Client: How can a nanobody grip a patch of lysozyme where aromatic and small hydrophobic side chains sit on loops, flanked by acidic residues?

The lysozyme sequence is: MLNFLDTSNHQGGYNPALTGADAVIVKATQGNWFVDAYCDATIQQAISADMPWGFYHFADSGSAITEAGFFLDNCLNYFGQGIPVLDWEGNQTVEWVNAFVGHVHDKTGVWPWIYANPWRFNQGGVNPNCARWVADYPDVASPTWSQAQGWDCPAADGNVVAWQFCSDGTVNGITGNVDLDLFYGDKEQWQAYARGDNGPDSGGNDGGANPDGVAVLENSAYKVTIERK

The starting nanobody is: QVQLVETGGGLVQPGGSLKLSCAASGSSSILEYMGWYRQAPGKQRELVATMSKDGVTYSEDSVKGRFTISRDNAKNTVYLQMNSLKPEDTAVYYCNAIEDVDEEEQYWGQGTQVTVSS

Backbone model:
């Protein structure tokens, strides 16, 4: 289990290695009009500290393909190294979301994570290849990673791998409120998602078991293939 | 109501230099972000460089080391120093300003043509 935080321009410049987090995900782009200037600086500090990292696109009012293109154009050097994420908080339909993540995968070979609340996932039809990063806050003020590790991860449709449990956290080296998160895996599993090795087709989140007639790789080390006929 | 006016475009030979300028009017506060995008014929508009009011910058890889963004916050003016220009840099260059990301308060200039040709 990794402790991580997620930040945007609202947190400004900081060193993620000083926060006590194991990993960081940063806002990269929004719509077809915003590139977060703090994104690359924070990512370079995470790389220097050998911290796992990711980068997210904030879904806006453009077409799915236009926004996916903008995300790709501004983040291409990050793919294969950090986890790409679609931040789904707006009025986008499941069809919009699936078009976005499908386009990103077609261009990069990597399925993004999708960040959303549980009710967005529970509509059904959200692409099963994309791991879920669920936002759902317990009624606790300024909770810590250690407290959240003692709580149950919220349920949602699909492969839930991460939980944003607050937006009012505090960490060393950042002034003001911070989003705090848990990842239900280790550093190797994080890096497998970044490379595109660890989606539903490559193993899922069920502890390494391969339950179906299709061999499913739980981590990046090994794949069992059962041929269909 | 923020208005953006670009100046400094033109025709230049390969290896030459230009300096673009964009002044914002109609804002009483320092704009959160100012930057430059470009659009070549038949292509989508792409980021060239952006700068926060705190001086943090990000530039596209193809222009790093050749283009330098700067701004004067007191004048709400952003600059783009373009050196070692290549034919591939030929485009319409648009000034962009963002007053508030969360309110989607963004503004665009009319564009200025940069042509790099022998």
């Amino acid at each position: 289990m990794l402790n991580f935080l997620d930040t945007s321009n609202h947190q400004g410049g900081y060193n993620p290695a000083l926060t006590g987090a194991d990993a960081v995900i940063v806002k990269a782009t929004q719509g077809n009009w915003f590139v977060d200037a703090y994104c690359d600086a924070t990512i370079q500090q995470a790389i220097s500290a050998d911290m796992p990292w990711g980068f997210y696109h904030f879904a806006d009012s453009g077409s799915a393909i236009t926004e996916a293109g903008f995300f790709l154009d501004n983040c291409l050097n990050y793919f294969g190294q950090g986890i790409p994420v679609l931040d789904w908080e707006g009025n986008q339909t499941v069809e919009w979301v699936n078009a976005f993540v499908g386009h990103v995968h077609d261009k990069t070979g990597v399925w993004p994570w999708i960040y959303a609340n549980p009710w967005r996932f529970n509509q059904g039809g959200v692409n099963p290849n994309c791991a879920r990063w669920v936002a759902d806050y317990p009624d606790v003020a300024s909770p810590t990673w250690s407290q959240a590790q003692g709580w149950d991860c919220p349920a949602a449709d699909g492969n839930v791998v991460a939980w944003q449990f607050c937006s009012d956290g505090t960490v060393n080296g950042i002034t003001g409120n911070v989003d705090l998160d848990l990842f239900y895996g280790d550093k190797e599993q994080w890096q497998a998602y970044a490379r595109g090795d660890n989606g539903p087709d490559s193993g899922g989140n069920d502890g390494g078991a391969n339950p179906d007639g299709v061999a499913v790789l739980e981590n990046s080390a090994y794949k069992v293939t059962i041929e269909r006929k | 109501q923020v208005q953006l006016v670009e100046t400094g475009g033109g025709l230049v030979q390969p290896g030459g230099s230009l300096k673009l300028s964009c002044a914002a009017s109609g804002s009483s506060s320092i704009l959160e972000y100012m930057g430059w995008y470009r659009q070549a014929p038949g292509k989508q508009r792409e980021l060239v460089a952006t700068m926060s009011k705190d001086g943090v910058t990000y530039s596209e890889d193809s222009v790093k080391g050749r283009f330098t963004i700067s701004r004067d916050n007191a004048k709400n003016t952003v600059y783009l120093q373009m050196n070692s220009l290549k034919p591939e840099d030929t485009a319409v260059y648009y000034c962009n300003a963002i007053e508030d990301v969360d309110e989607e308060e963004q503004y665009w200039g009319q564009g200025t043509q940069v042509t790099v040709s022998s």

Consultant: It has to cover nonpolar surface without stranding polar groups away from water. The structures here are computed, and every verdict on binding is a prediction from a modelled interface, not a measurement. Numbering runs sequentially along each chain, with no antibody scheme.

Client: Taking the start as the reference, what about D102Y in CDR3? The aspartate hydrogen-bonds to target H10.

Consultant: It is predicted to weaken binding greatly. The variant has no reliable placement on lysozyme, so its contacts are unknown. A compact carboxylate probably suits that histidine better than a bulky phenol.

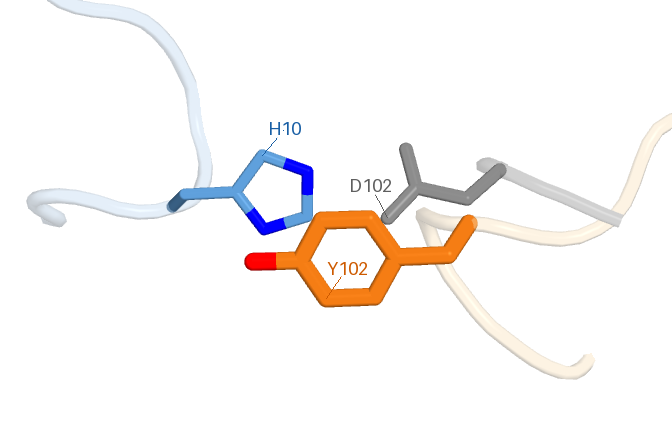
D102Y laid onto the reference pose near target H10, with the old side chain gray, the new one orange and target residues blue. In every panel, a dashed line is a polar contact in that particular model; the text goes by what most predictions agree on, which may be fewer bonds.

Client: S52 in CDR2 touches target Y38 and hydrogen-bonds to it. What does S52V do?

Consultant: The calculation strongly disfavors it and leaves the binding geometry uncertain. Valine lacks the hydroxyl for that bond, and its branching may crowd the tyrosine.

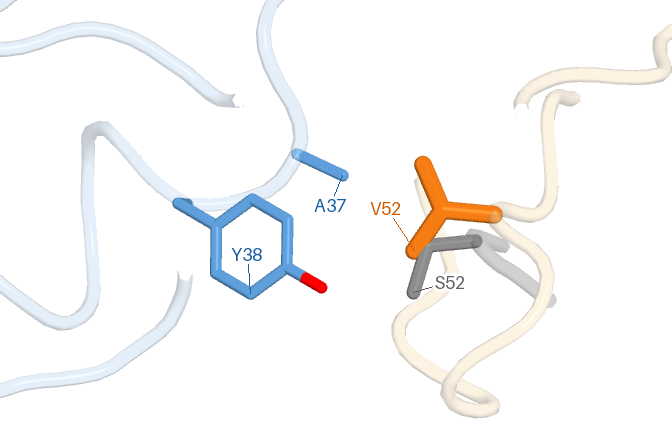
S52V beside target A37 and Y38.

Client: And E104G? This CDR3 glutamate rests against target W33, close to the like charge of target D60.

Consultant: It is a far poorer predicted binder, with no dependable pose. In this background, lost packing or a looser loop may outweigh any relief from repulsion.

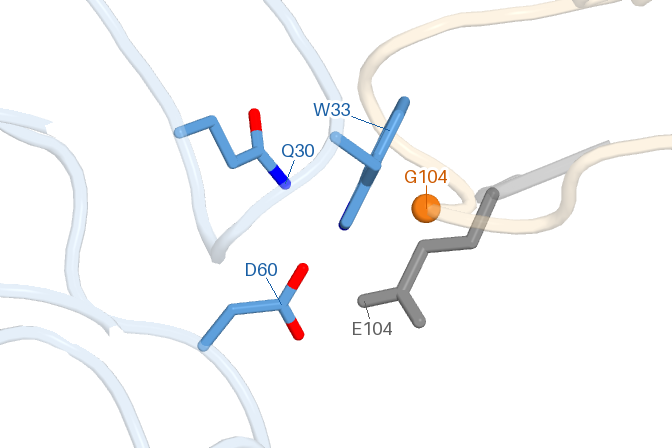
E104G with target Q30, W33 and D60.

Client: Q106, also in CDR3, lies against the same tryptophan. How does Q106Y fare?

Consultant: It is predicted to strengthen binding greatly and becomes the reference. Tyrosine keeps the contact with target W33, and its ring plausibly offers the indole a broader, more rigid surface than glutamine does.

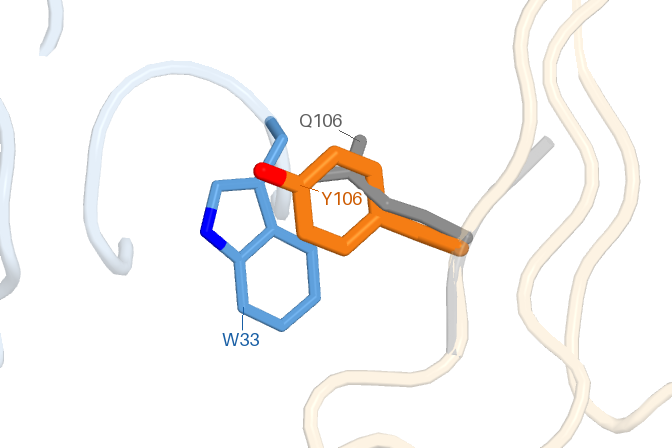
Q106Y next to target W33.

Client: Suppose Y33R, T50F and E104R come together. Binder Y33 in CDR1 touches target N9, F34 and A37, T50 in CDR2 touches target A37, and E104 meets target W33.

Consultant: The combination is expected to hurt badly, and no clear complex emerges. Arginine at 104 could in principle complement target D60, but its effect cannot be separated from losing one ring and adding another.

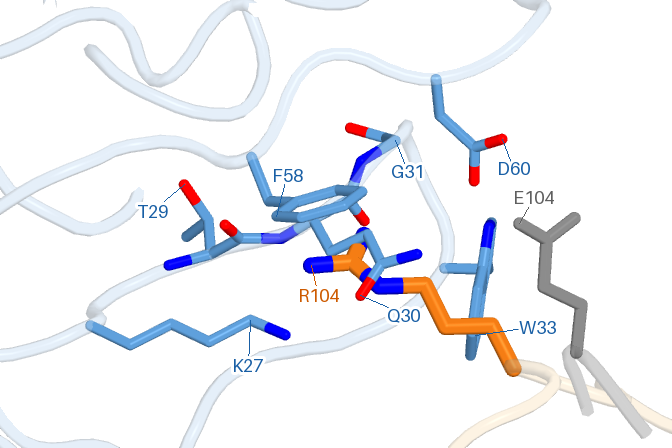
E104R laid onto the reference pose among target K27, T29, Q30, G31, W33, F58 and D60.

Client: What of N96L, where the CDR3 asparagine only grazes target W33?

Consultant: It is predicted to destabilize the complex severely, leaving no trustworthy pose. So faint a contact doesn't explain that; the asparagine might support the loop's shape.

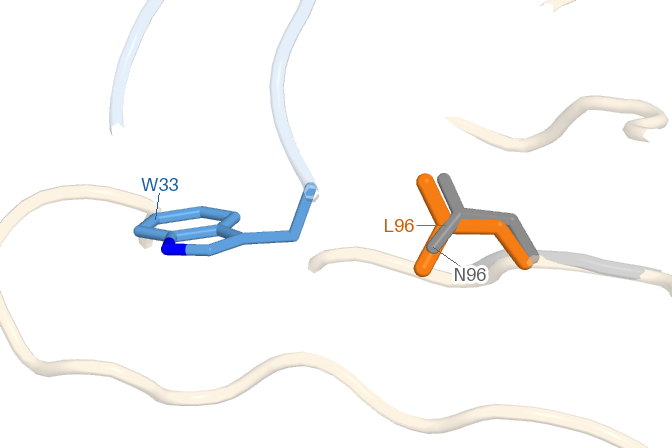
N96L overlaid on the reference pose near target W33.

Client: Consider Y33P, S52L and Y106W. Binder Y33 meets target N9, F34 and A37, S52 bonds to target Y38, and Y106 lies on target W33.

Consultant: This variant is heavily disfavored, and its placement is unresolved. Proline may distort CDR1, leucine cannot supply serine's hydrogen bond, and tryptophan may fit differently, but none can be singled out.

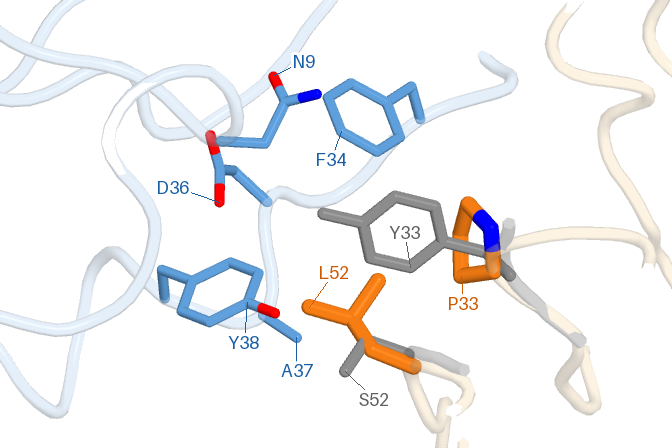
Y33P and S52L laid onto the reference pose with target N9, F34, D36, A37 and Y38.

Client: How about E104V alone, replacing the glutamate beside target W33 and D60?

Consultant: Predicted binding is much weaker, again without a credible pose. As with glycine, removing the charge is not enough by itself, even with a nonpolar side chain available to the tryptophan.

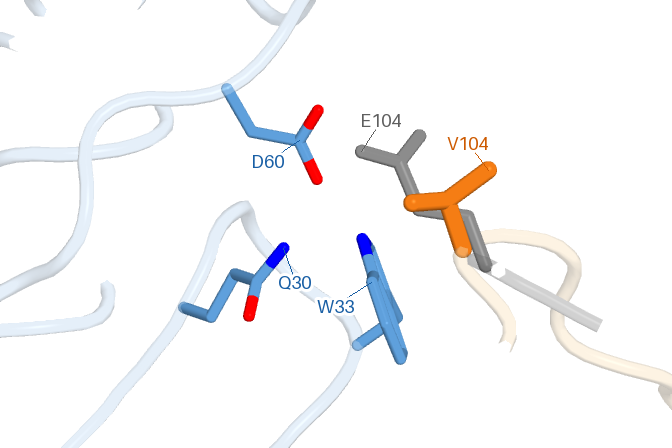
E104V overlaid on the reference pose with target Q30, W33 and D60.

Client: What about K53E, E104G and Y106Q? K53 in CDR2 has no persistent target contact, while the other two touch target W33.

Consultant: Together they are expected to hurt greatly, and the new contacts are uncertain. Giving up the favored Y106 is a likely contributor, though it is not isolated here.

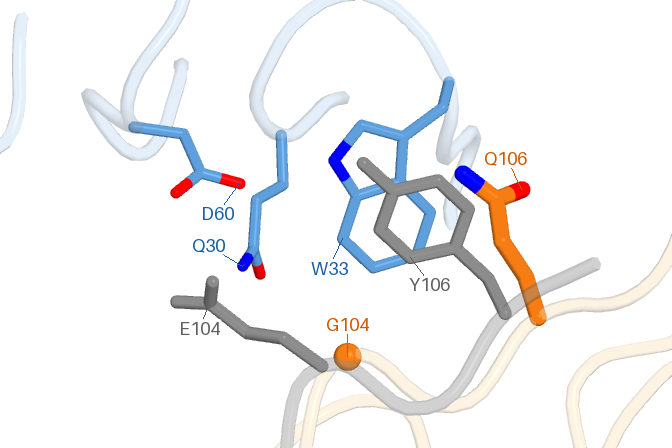
E104G and Y106Q near target Q30, W33 and D60.

Client: Take V56Y, T57S and E104G. In CDR2, V56 touches target A37 and Y38, and T57 brushes A37; E104 still sits by target W33 and D60.

Consultant: This is a better predicted binder, and all three substitutions join Y106 in the reference. Y56 keeps valine's partners and also reaches target G13 and A41. S57 still brushes target A37 and G104 only skims target W33, while binder Y58 and W108 lose contact with those two residues, respectively. The tyrosine's reach may explain the gain, but the credit belongs to the set. Glycine at 104 is evidently tolerated in this company.

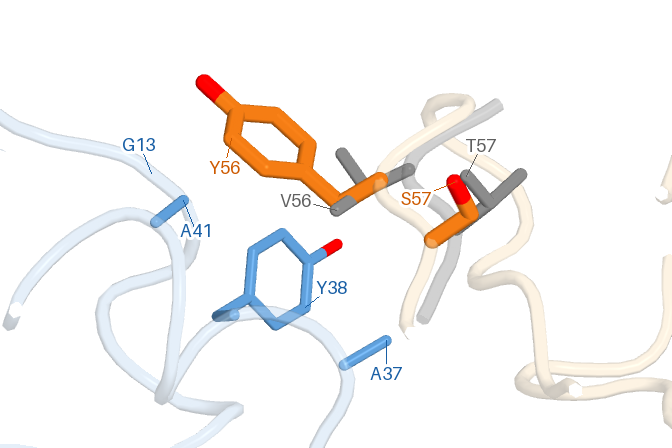
V56Y and T57S with target G13, A37, Y38 and A41.

Client: And Y56V, G104E and Y106Q? These replace the ring spanning target G13, A37, Y38 and A41, plus two residues beside target W33.

Consultant: The calculation strongly disfavors that. V56 reaches only target A37 and Y38, E104 and Q106 touch target W33, and binder Y58 regains target A37. The glutamate is also back near target D60. Only S57 now differs from the start, so it seems insufficient to carry the gains.

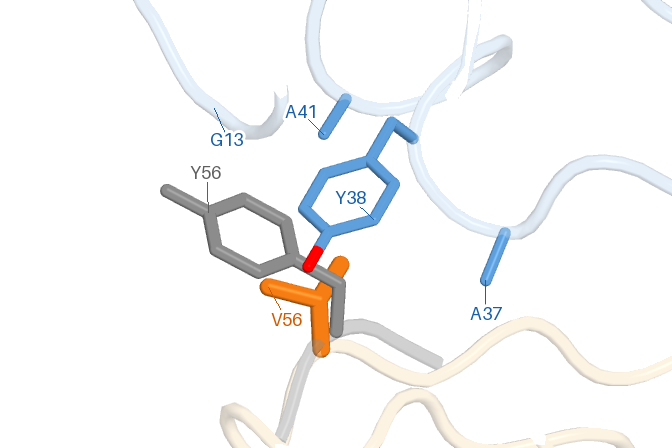
Y56V with target G13, A37, Y38 and A41.

Client: What happens with D54L, G104F and Y106L? D54 in CDR2 hydrogen-bonds to target Y38, G104 skims target W33, and Y106 rests on it.

Consultant: They are predicted to destabilize the complex greatly, with no settled pose. The lost hydrogen bond, the bulk at 104 or the missing ring at 106 could each matter.

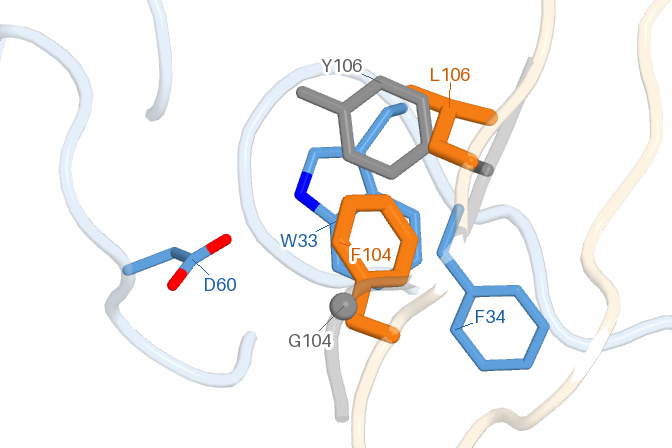
G104F and Y106L laid onto the reference pose near target W33, F34 and D60.

Client: I98 in CDR3 nestles against target W33 and F34. How does I98W compare?

Consultant: It is a poorer predicted binder. Tryptophan touches the same pair. Binder Y33 gains a hydrogen bond to the target A37 backbone, and binder Y37 gains packing and a backbone bond at target W33, while binder T50 loses target A37. These contacts don't readily explain the decline; isoleucine may simply fit with less strain.

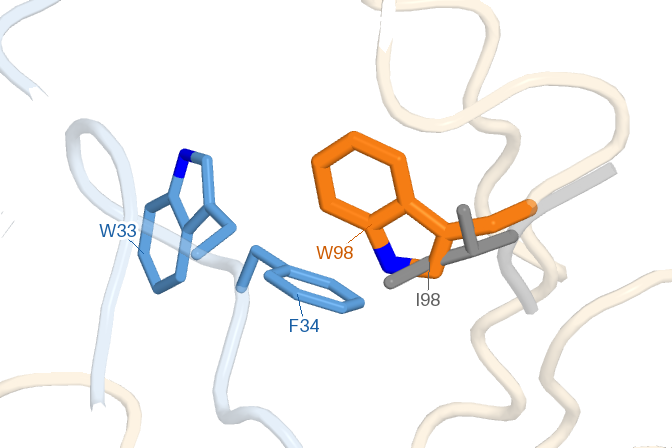
I98W against target W33 and F34.

Client: What about Y56L, changing only the residue that meets target G13, A37, Y38 and A41?

Consultant: That is predicted to weaken binding sharply. Leucine keeps A37 and Y38 but, like valine, misses G13 and A41. This supports the inference that tyrosine's reach matters beyond mere hydrophobicity.

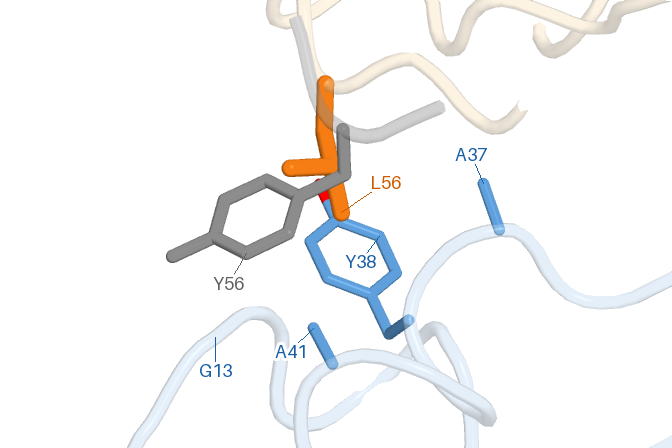
Y56L with target G13, A37, Y38 and A41.

Client: Binder Y33 now touches target N9, F34, A37 and Y38. What does Y33W do?

Consultant: It is predicted to stabilize the complex and becomes the reference. The pose shifts, and the new tryptophan touches just target A37 and Y38. In the framework, binder Y37 gains packing and a hydrogen bond to the backbone at target V35, and Q44 reaches target G69. Binder T50 loses target A37, and S52 loses target Y38. The benefit may come from reseating the whole nanobody.

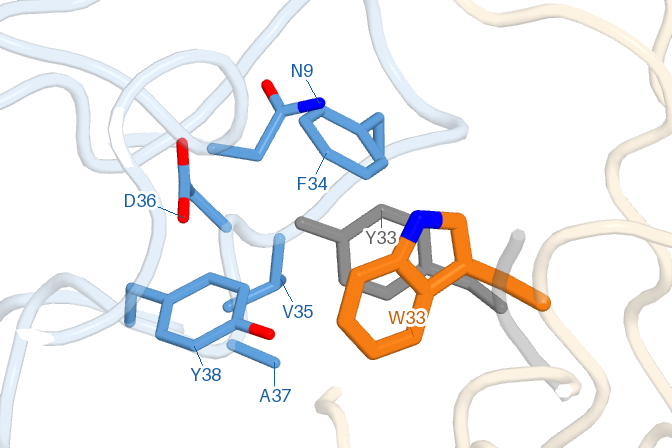
Binder Y33W with target N9, F34, V35, D36, A37 and Y38.

Client: How about W33Y, Y56V and Y106R? Binder W33 and Y56 both touch target A37 and Y38, Y56 now hydrogen-bonds to the A37 backbone, and Y106 meets target W33.

Consultant: The set is expected to hurt severely, and no reliable arrangement appears. It shrinks or removes rings in all three CDRs, so the cost may be shared.

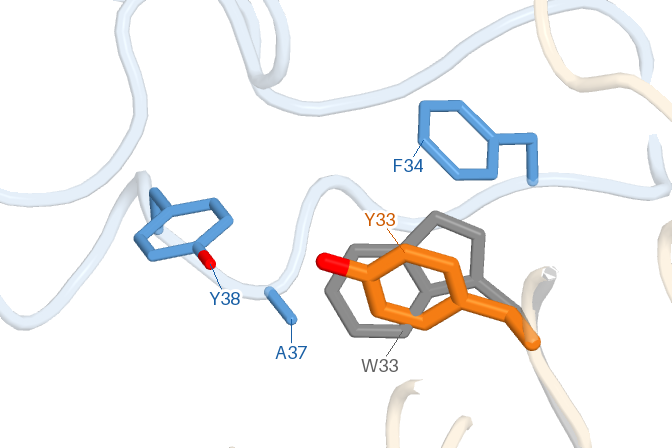
Binder W33Y overlaid on the reference pose with target F34, A37 and Y38.

Client: And Y58H? This CDR2 tyrosine lies against target A37 and D40.

Consultant: It is strongly disfavored by the calculation. Histidine keeps A37 but loses D40. Binder W33 gains target F34, yet Q44 loses target F70, and the backbone hydrogen bonds from binder Q44 and R45 to target D73 and N74 disappear. The larger ring may help keep the framework seated.

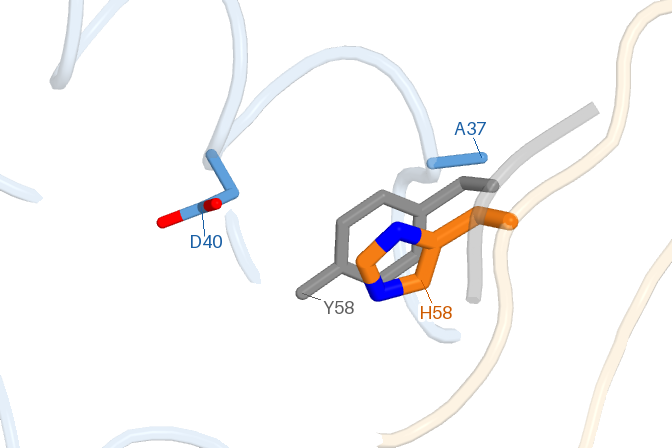
Y58H beside target A37 and D40.

Client: Which design comes out best overall?

Consultant: The one carrying Y33W, V56Y, T57S, E104G and Q106Y. It is a far better predicted binder than the start, with a confidently modelled interface.

Its sequence is: QVQLVETGGGLVQPGGSLKLSCAASGSSSILEWMGWYRQAPGKQRELVATMSKDGYSYSEDSVKGRFTISRDNAKNTVYLQMNSLKPEDTAVYYCNAIEDVDEGEYYWGQGTQVTVSS

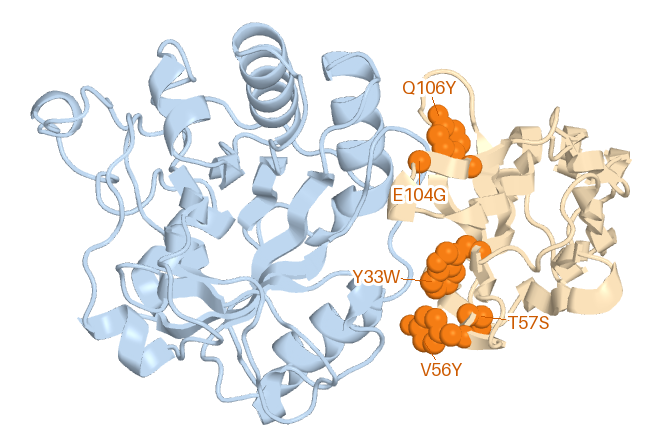
The whole final complex, with lysozyme pale blue, the nanobody pale orange and side chains that differ from the start as orange spheres.

Client: So what does this target want from a binder?

Consultant: The predictions favor well-placed aromatic rings on two patches. Around target A37 and Y38, they favor tryptophan at binder position 33 and tyrosines at 56 and 58. Around target W33 and F34, they favor tyrosine at 106 and the compact isoleucine at 98. Binder D102 supplies a hydrogen bond to target H10, while framework Y37, Q44, R45 and L47 engage target V35 and the helix from G69 to N74.

They disfavor leucine at binder position 56, histidine at 58, tryptophan at 98, and the tested swaps of polar S52, N96 or D102 for more hydrophobic residues. Position 104 depends on context: removing its charge is disfavored alone, and glycine appears in a favored design only alongside Y56, S57 and Y106.